A nanobody against a DUF4170 domain-containing protein: reading an interface one change at a time

Let us begin with the surface that the binder covered. It belonged to a DUF4170 domain-containing protein from Sphingomonadaceae, and it combined a helix carrying an exposed tryptophan, an edge of β-strand with free backbone groups, and loops rich in proline and glycine. The binder was a nanobody. Everything here, structures and outcomes alike, was computed, and no affinity was ever measured.

Target sequence: MSKMHLVFGGRVTDPRGLDYGDLSKIDVVGFFPDYKSAENAWRGAAQRTVDDAEMKYVIVHLHKLLEPDLD
Starting nanobody sequence: EVQLVESGGGLVQAGGSLRLSCAASGFSIINLDAYWYRQAPGKEREWVAAISHVGGPWYADSVKGRFTISRDNSKNTVYLQMNSLKPEDTAVYYCNVDNGHDLDNPWSYWGQGTQVTVSS

Computed backbone of the complex, before any changes:
């Protein structure tokens, strides 16, 4: 079953967090139909920028935002 | 069983060197970021160094140029090479790994620590 995932990254000021210093320069890698494809893209983006230790890429399970809460 | 075990600590004279190891078992570190922290008696735990899952290193200013973090994914192990040690480096050193890249299912795991004592 396809579930939308988003991969993006950018320059952070602290390796322990996601405090992106310039939101206008976020690298949006793309949207992916499952976690495995998102993980492959995430790893690939991080590998391409490995010489810039300040770049940090993350995966968002965007499909969870699109699903309604059932109370 | 998941374990994260630090080793390589000990007593060393000021100016000396030690190499700490942090070995993971029961899970792979290949996609994880890794960190070294330290805590001296009576002080708060402080961050020392980080290495990304692809090998990008970061250092606290207090250790920059003296410590080197590295990883060997084939041995499922993270290292901290500590050179030019000072008495103020005396602390218990903790290894930490996390999957903070997964914003919806983050977790982290800590080792039990290894003592480093630097005599003047």
């Amino acid at each position: 079953m396809s579930k939308m995932h988003l991969v993006f990254g950018g320059r952070v000021t602290d390796p322990r967090g996601l405090d992106y210093g310039d939101l206008s320069k976020i690298d949006v890698v793309g949207f992916f139909p499952d976690y495995k494809s998102a993980e492959n893209a995430w790893r690939g983006a991080a590998q391409r920028t490995v010489d810039d230790a300040e770049m940090k890429y993350v995966i968002v399970h965007l499909h969870k935002l699109l699903e309604p809460d059932l109370d | 069983e998941v374990q994260l075990v630090e080793s390589g600590g000990g007593l060393v004279q000021a100016g000396g060197s030690l190499r700490l190891s942090c070995a993971a078992s029961g899970f792979s570190i290949i996609n994880l970021d890794a960190y070294w922290y330290r805590q001296a008696p009576g002080k708060e735990r402080e961050w020392v160094a980080a290495i990304s899952h692809v090998g990008g290193p970061w250092y606290a200013d207090s250790v920059k140029g003296r410590f080197t973090i590295s990883r060997d994914n084939s041995k499922n192990t993270v290292y901290l090479q500590m050179n030019s040690l000072k008495p103020e480096d005396t602390a218990v050193y903790y290894c930490n790994v996390d999957n903070g890249h997964d914003l919806d299912n983050p977790w982290s795991y800590w080792g039990q620590g290894t003592q480093v004592t630097v005599s003047s």

In both chains, numbers simply count along the sequence shown. In the starting model, the binder's CDR1 and CDR2 reached the target's helix around Trp42 and its loop at Pro15, with binder Trp58 spread over that loop. The binder's CDR3 ran beside the target's strand, where His101 and Leu103 made backbone hydrogen bonds with Ile59.

Step 1. The changes were p.His53Phe in CDR2 and p.Gly100Ile in CDR3. Once this double variant was considered, binding was expected to increase relative to the starting design. Binder His53 had touched target Trp42 and Ala46; Phe53 kept both and added Arg43. Gly100 had made no steady contact, whereas Ile100 reached target Gly17 and Leu18. Added hydrophobic surface probably helped, though the two changes could not be separated. Both were carried forward.

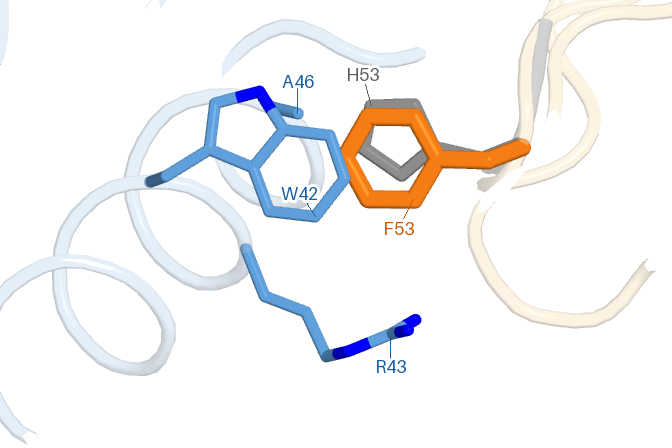
Close-up of p.His53Phe, with the old side chain gray, the new one orange, and target residues Trp42, Arg43 and Ala46 blue. Here and below, any dashes link polar atoms that lie close in one sampled model; the text goes by what most predictions agree on, which may be fewer bonds.

Step 2. Next came p.Tyr35Trp in CDR1. Due to this change, the interaction was predicted to be undermined. The side chain of binder Tyr35 had hydrogen-bonded to the backbone of target Pro15 and rested on Arg16. Trp35 touched both residues but lost the hydrogen bond, and neighboring binder residues Tyr37, Ala50 and Ile100 each gave up a contact. The likely reason is that tryptophan has no hydroxyl group. The best design so far kept Tyr35.

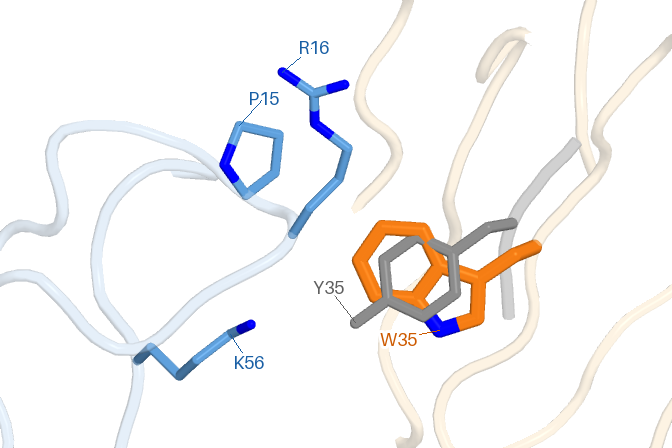
Close-up of p.Tyr35Trp with target residues Pro15, Arg16 and Lys56.

Step 3. The change was p.Phe53Arg in CDR2. Status of p.Phe53Arg: predicted affinity greatly diminished versus the best design so far. Phe53 had lain against target Trp42, Arg43 and Ala46, while the arginine could not be placed with any certainty. Putting a positive charge near the target's own Arg43 was probably unfavorable. Phe53 stayed.

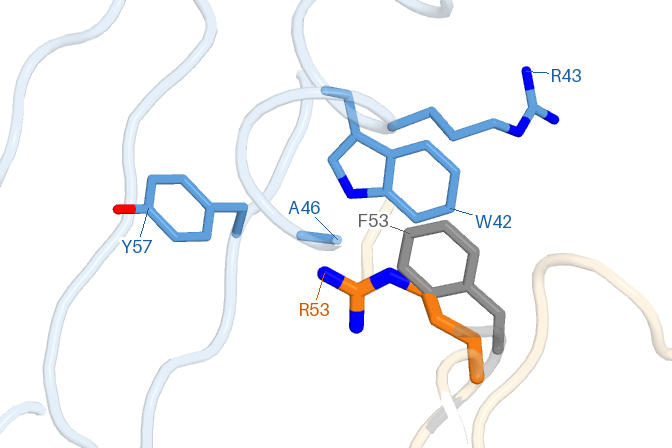
Close-up of p.Phe53Arg with target residues Trp42, Arg43, Ala46 and Tyr57.

Step 4. In CDR1, p.Asn31Val was tried. By prediction, it appeared detrimental to binding. Binder Asn31 had hydrogen-bonded to target Glu39 and Arg43 while touching Trp42. Val31 kept only the tryptophan contact, presumably because its side chain cannot form hydrogen bonds. Asn31 was retained.

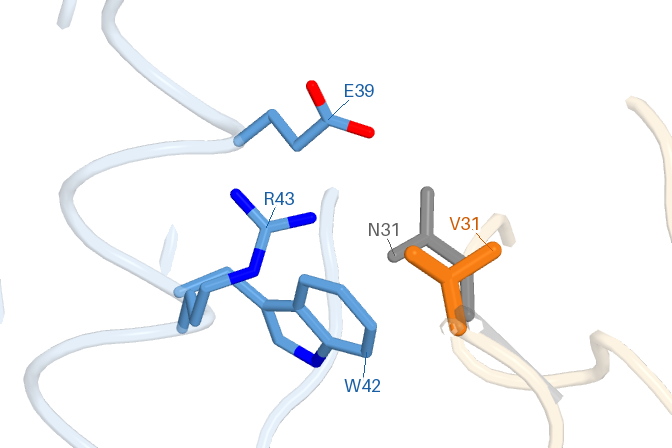
Close-up of p.Asn31Val with target residues Glu39, Trp42 and Arg43.

Step 5. Two changes came together, p.Phe53Leu in CDR2 and p.Ile100Val in CDR3. According to the prediction, this variant bound the target far worse than the best design so far. Leu53 held on to target Trp42 but lost Arg43 and Ala46. Val100 gave up Gly17 and made only slight contact with Leu18, Lys56 and Val58. Both new side chains were smaller, which may explain the thinner contact, but the blame could not be divided. Neither change was kept.

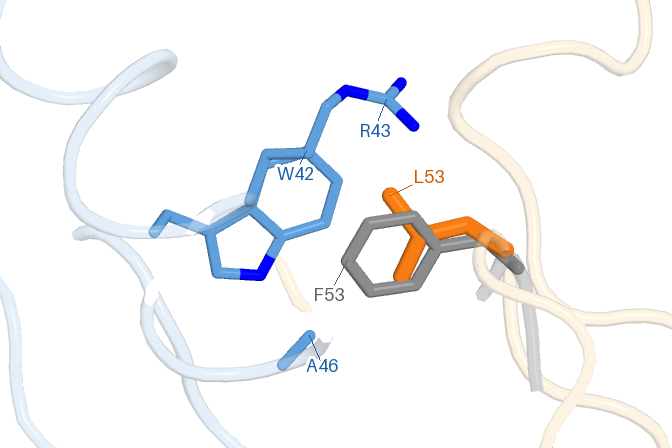
Close-up of p.Phe53Leu with target residues Trp42, Arg43 and Ala46.

Step 6. The change was p.Gly56Ser, also in CDR2. Owing to it, the complex was predicted to strengthen. Gly56 had sat lightly near target Val50 and Ala53. The Ser56 side chain hydrogen-bonded to the backbone of Val50 and rested against Ala53. A small polar group probably suited this spot, where a backbone group was available. Ser56 joined the best design so far.

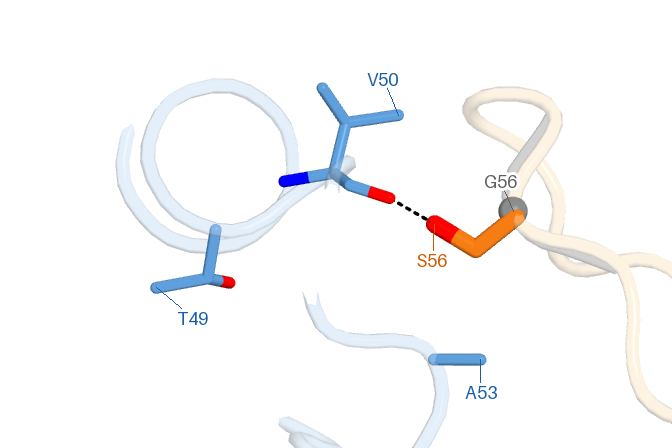
Close-up of p.Gly56Ser with target residues Thr49, Val50 and Ala53.

Step 7. In CDR3, p.Leu103Pro was introduced. Once this variant was considered, binding was expected to stay level with the best design so far. Leu103 had touched target Val58 and Val60 and shared a backbone hydrogen bond with Ile59. Pro103 lost that bond, as expected of a residue without a backbone NH, and touched Leu18 and Val58 instead. Nearby, binder Asp104 lost its salt bridge with target Lys64 but gained a hydrogen bond to the backbone of His61. These gains and losses may have balanced. Leu103 was kept.

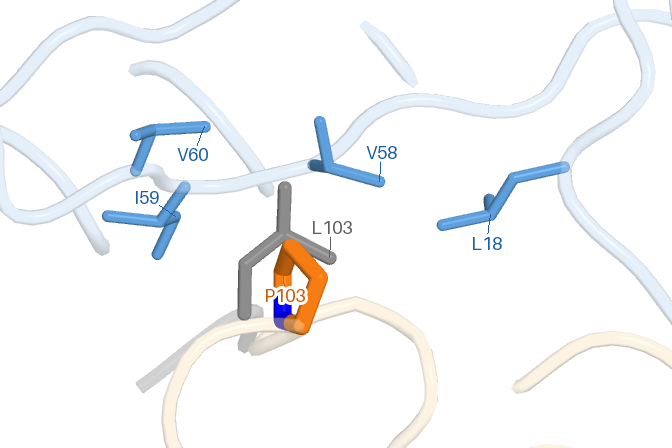
Close-up of p.Leu103Pro with target residues Leu18, Val58, Ile59 and Val60.

Step 8. Farther along CDR3 came p.Pro106Arg. Due to this change, the interaction was predicted to be reinforced. Pro106 had made no steady contact, and Arg106 came only marginally close to target Arg16. Elsewhere, binder Tyr35, Trp58 and His101 gained contacts with Pro15, Thr13 and Ile59, while Asp104 lost its salt bridge with Lys64. The contacts did not clearly explain the improvement. Arg106 was carried forward.

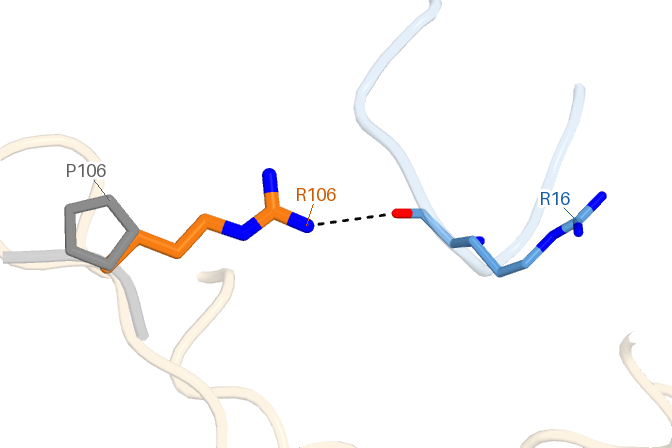
Close-up of p.Pro106Arg with target residue Arg16.

Step 9. Two CDR3 changes were paired, p.Ile100His and p.Arg106Ser. Status of the pair: predicted affinity diminished versus the best design so far. Ile100 had covered target Gly17, Leu18 and Lys56; His100 made only faint contact with Arg16 and Val58. Ser106 touched nothing steadily, and the salt bridge between binder Asp33 and target Lys56 disappeared. The more polar histidine may have suited this patch less well, but the pair could not be untangled. The best design so far stood.

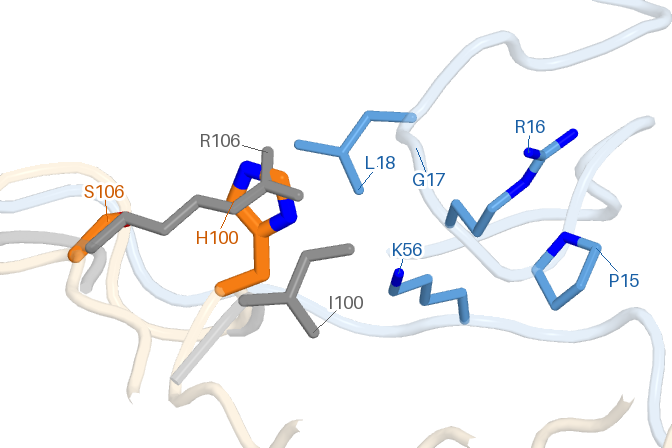
Close-up of p.Ile100His and p.Arg106Ser with target residues Pro15, Arg16, Gly17, Leu18 and Lys56.

Step 10. The change was p.Trp58Arg in CDR2. By prediction, it appeared inconsequential for binding. Trp58 had spread across target residues Val12 to Pro15, plus Ala53 and Glu54. Arg58 touched only Pro15 and Ala53, but its side chain hydrogen-bonded to the backbones of Val12 and Thr13. New polar contacts probably made up for the lost aromatic surface. Trp58 remained in place.

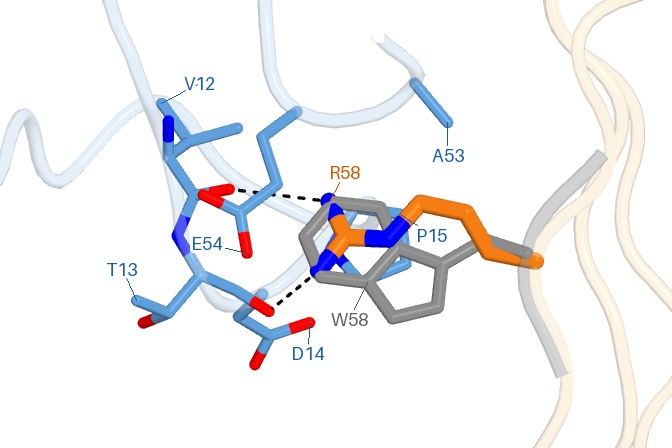
Close-up of p.Trp58Arg with target residues Val12, Thr13, Asp14, Pro15, Ala53 and Glu54.

Step 11. In CDR3, p.His101Gly was tested. According to the prediction, this variant bound the target better than the best design so far. His101 had touched target Trp42 and Ile59; Gly101 lost that side-chain contact but kept the backbone hydrogen bond with Ile59. Binder Ile30 gained a backbone hydrogen bond to Arg43, and Ser56 now touched Val50. Removing a side chain may have eased crowding, though the contacts alone do not prove it. Gly101 was carried forward.

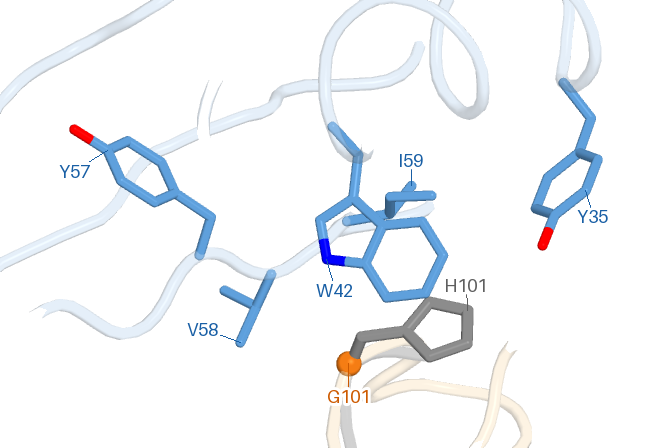
Close-up of p.His101Gly with target residues Tyr35, Trp42, Tyr57, Val58 and Ile59.

Step 12. Back in CDR1, the change was p.Asp33Tyr. Owing to it, the complex was predicted to weaken. Binder Asp33 had formed a salt bridge with target Lys56. Tyr33 still touched that lysine, but without the opposite charge, which is the probable reason for the loss. Asp33 was kept.

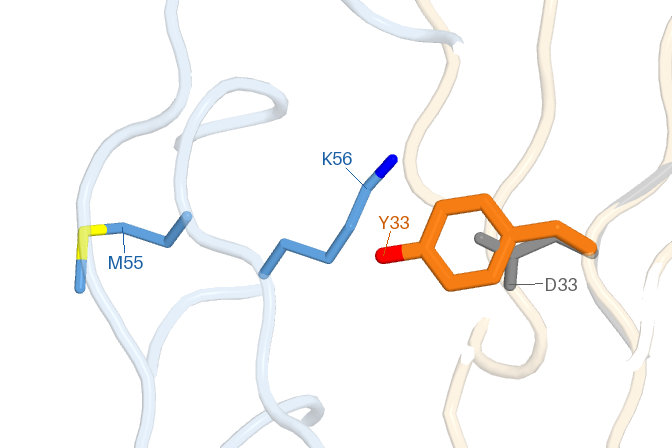
Close-up of p.Asp33Tyr with target residues Met55 and Lys56.

Step 13. Next was p.Val54Gly in CDR2. Once this variant was considered, binding was expected to decrease greatly relative to the best design so far. Val54 had nestled against target Ala46, Gln47 and Val50, and Gly54 kept only a trace of contact with Val50. The missing hydrophobic side chain probably accounts for this. Val54 stayed.

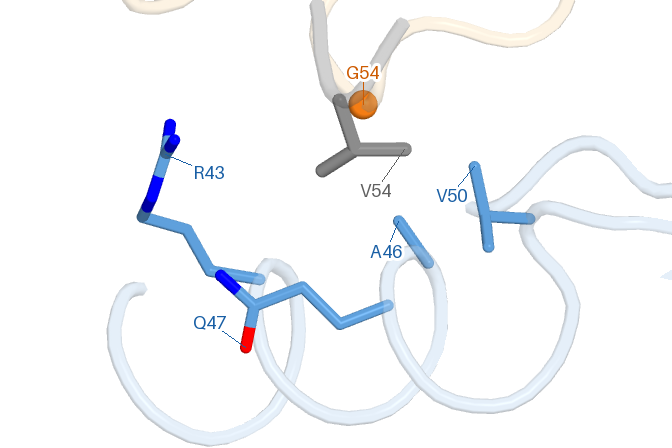
Close-up of p.Val54Gly with target residues Arg43, Ala46, Gln47 and Val50.

Step 14. Two neighbors in CDR3 changed together, p.Gly101Tyr and p.Asp102Tyr. Due to this pair, the interaction was predicted to be severely undermined. Tyr101 kept the backbone bond with target Ile59 and added contact with Trp42 and Ile59. Tyr102 exchanged Asp102's hydrogen bond to His61 for one to Tyr35. More contact did not mean better predicted binding; two bulky rings may have been hard to accommodate. Neither was kept.

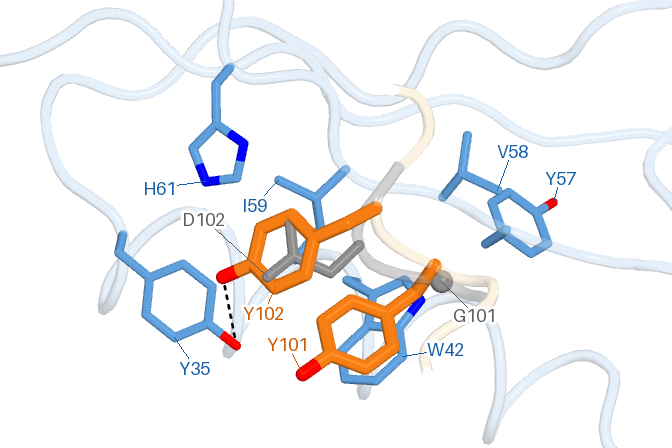
Close-up of p.Gly101Tyr and p.Asp102Tyr with target residues Tyr35, Trp42, Tyr57, Val58, Ile59 and His61.

Step 15. Another CDR3 pair followed, p.Leu103Ile and p.Arg106Asn. Status of the pair: predicted affinity diminished versus the best design so far. Ile103 kept the backbone bond with target Ile59 and the contact with Leu18, but traded Val58 for Val60. The Arg106 side chain, by now hydrogen-bonded to the backbone of target Arg16, gave way to an asparagine without steady contact. Asparagine's shorter reach may have mattered, but the two effects were not separated. The best design so far was unchanged.

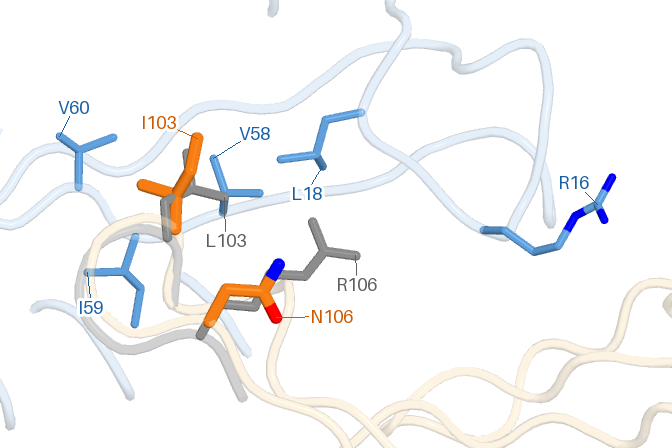
Close-up of p.Leu103Ile and p.Arg106Asn with target residues Arg16, Leu18, Val58, Ile59 and Val60.

Step 16. Here p.Gly101Val stood alone. By prediction, it appeared strongly detrimental to binding. Val101 kept the backbone hydrogen bond with target Ile59 and even gained contact with Trp42 and Val58. The likely problem was the added bulk, since the recorded bond survived. Gly101 was retained.

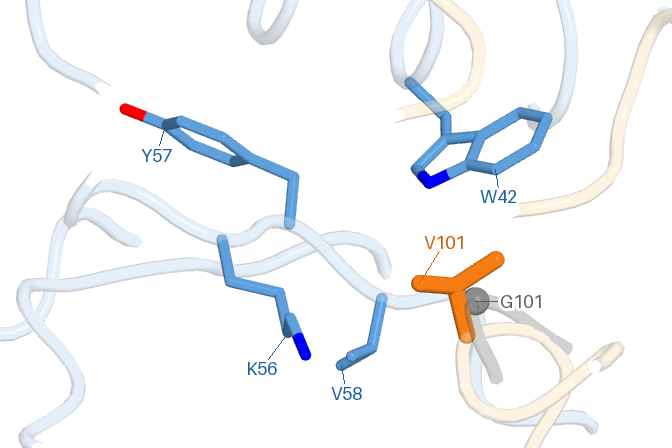
Close-up of p.Gly101Val with target residues Trp42, Lys56, Tyr57 and Val58.

Step 17. The neighboring position was then changed alone, p.Asp102Trp. According to the prediction, this variant bound the target far worse than the best design so far. Asp102 had hydrogen-bonded to target His61. Trp102 touched Tyr35, Ile59 and His61 but lost that bond. Extra aromatic surface probably could not replace a small, charged group here. Asp102 stayed.

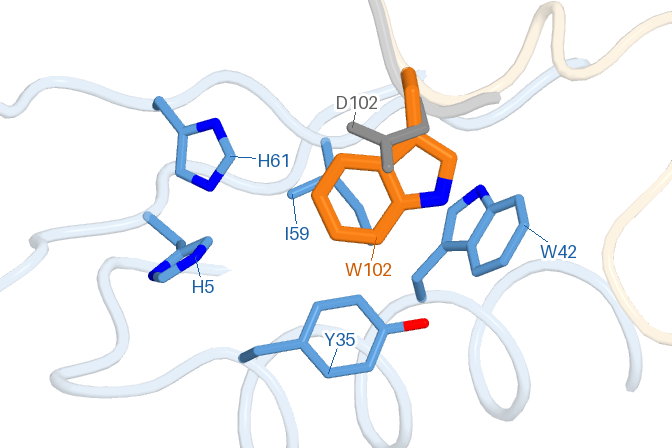
Close-up of p.Asp102Trp with target residues His5, Tyr35, Trp42, Ile59 and His61.

Step 18. The change was p.Ile100Tyr in CDR3. Owing to it, the complex was predicted to weaken. Ile100 had covered target Gly17 and Leu18; Tyr100 kept Leu18, lost Gly17 and met Lys56. The larger, more polar side chain probably fitted this patch less well. Ile100 was kept.

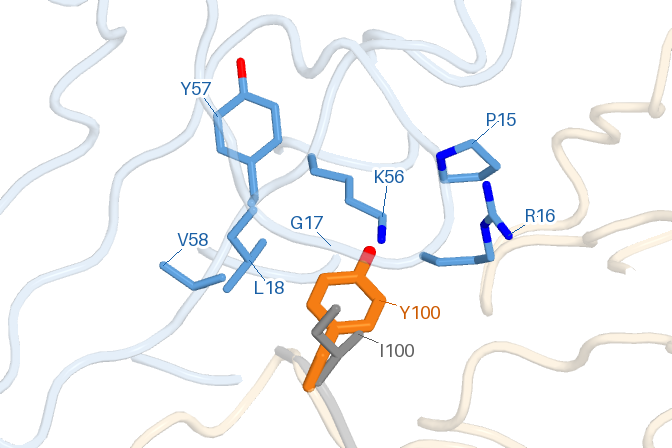
Close-up of p.Ile100Tyr with target residues Pro15, Arg16, Gly17, Leu18, Lys56, Tyr57 and Val58.

Step 19. In CDR2, p.Ala50Pro was considered. Once this variant was modelled, binding was expected to stay level with the best design so far. Pro50 touched target Pro15 just as Ala50 had, and the only loss was Trp58's contact with Asp14. One small nonpolar residue had probably stood in for another. Ala50 remained.

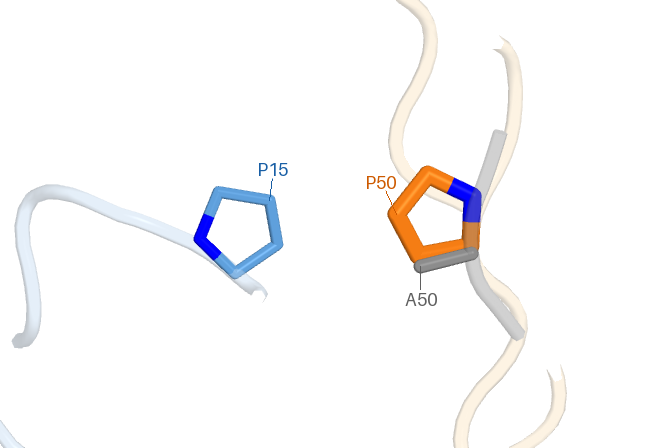
Close-up of p.Ala50Pro with target residue Pro15.

The overall best was therefore the design from step 11, carrying Phe53, Ser56, Ile100, Gly101 and Arg106. It was predicted to bind far better than the starting design.

Final nanobody sequence: EVQLVESGGGLVQAGGSLRLSCAASGFSIINLDAYWYRQAPGKEREWVAAISFVGSPWYADSVKGRFTISRDNSKNTVYLQMNSLKPEDTAVYYCNVDNIGDLDNRWSYWGQGTQVTVSS

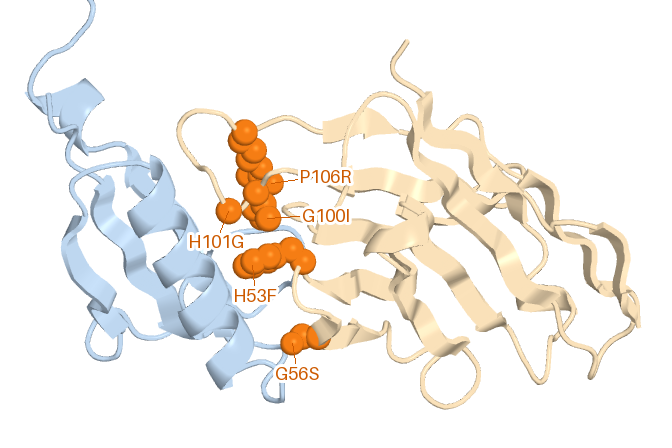
The whole final complex, with the target pale blue, the binder pale orange, and side chains that differ from the start shown as orange spheres.

So what did this target want from a binder? Against its helix, the predictions favored an aromatic Phe53 over Trp42, Arg43 and Ala46, a hydrophobic Val54 beside Ala46 and Val50, and a hydrogen-bonding Asn31 for Glu39 and Arg43. At the start of the strand, they favored a negative Asp33 opposite Lys56. Around the proline and glycine loop, they favored Tyr35 with its hydroxyl, and Ile100 over the larger tyrosine; valine and histidine there also fared worse, but only alongside other changes.

Along the strand, the predictions favored no side chain at binder position 101 and a small acidic one at 102, facing His61. Ser56 was favored for its bond to the backbone of Val50. Arg106 was preferred to proline, though the evidence against serine and asparagine came only from pairs. Positions 50 and 58 were more forgiving: proline matched alanine, and arginine matched tryptophan. Position 103 accepted proline, while isoleucine there was never judged alone.

What the predictions advised against was a positive charge at 53 near Arg43, the loss of the acidic groups at 33 and 102, and bulk at 101. The broader lesson is that additional contact was no guarantee of a better predicted complex.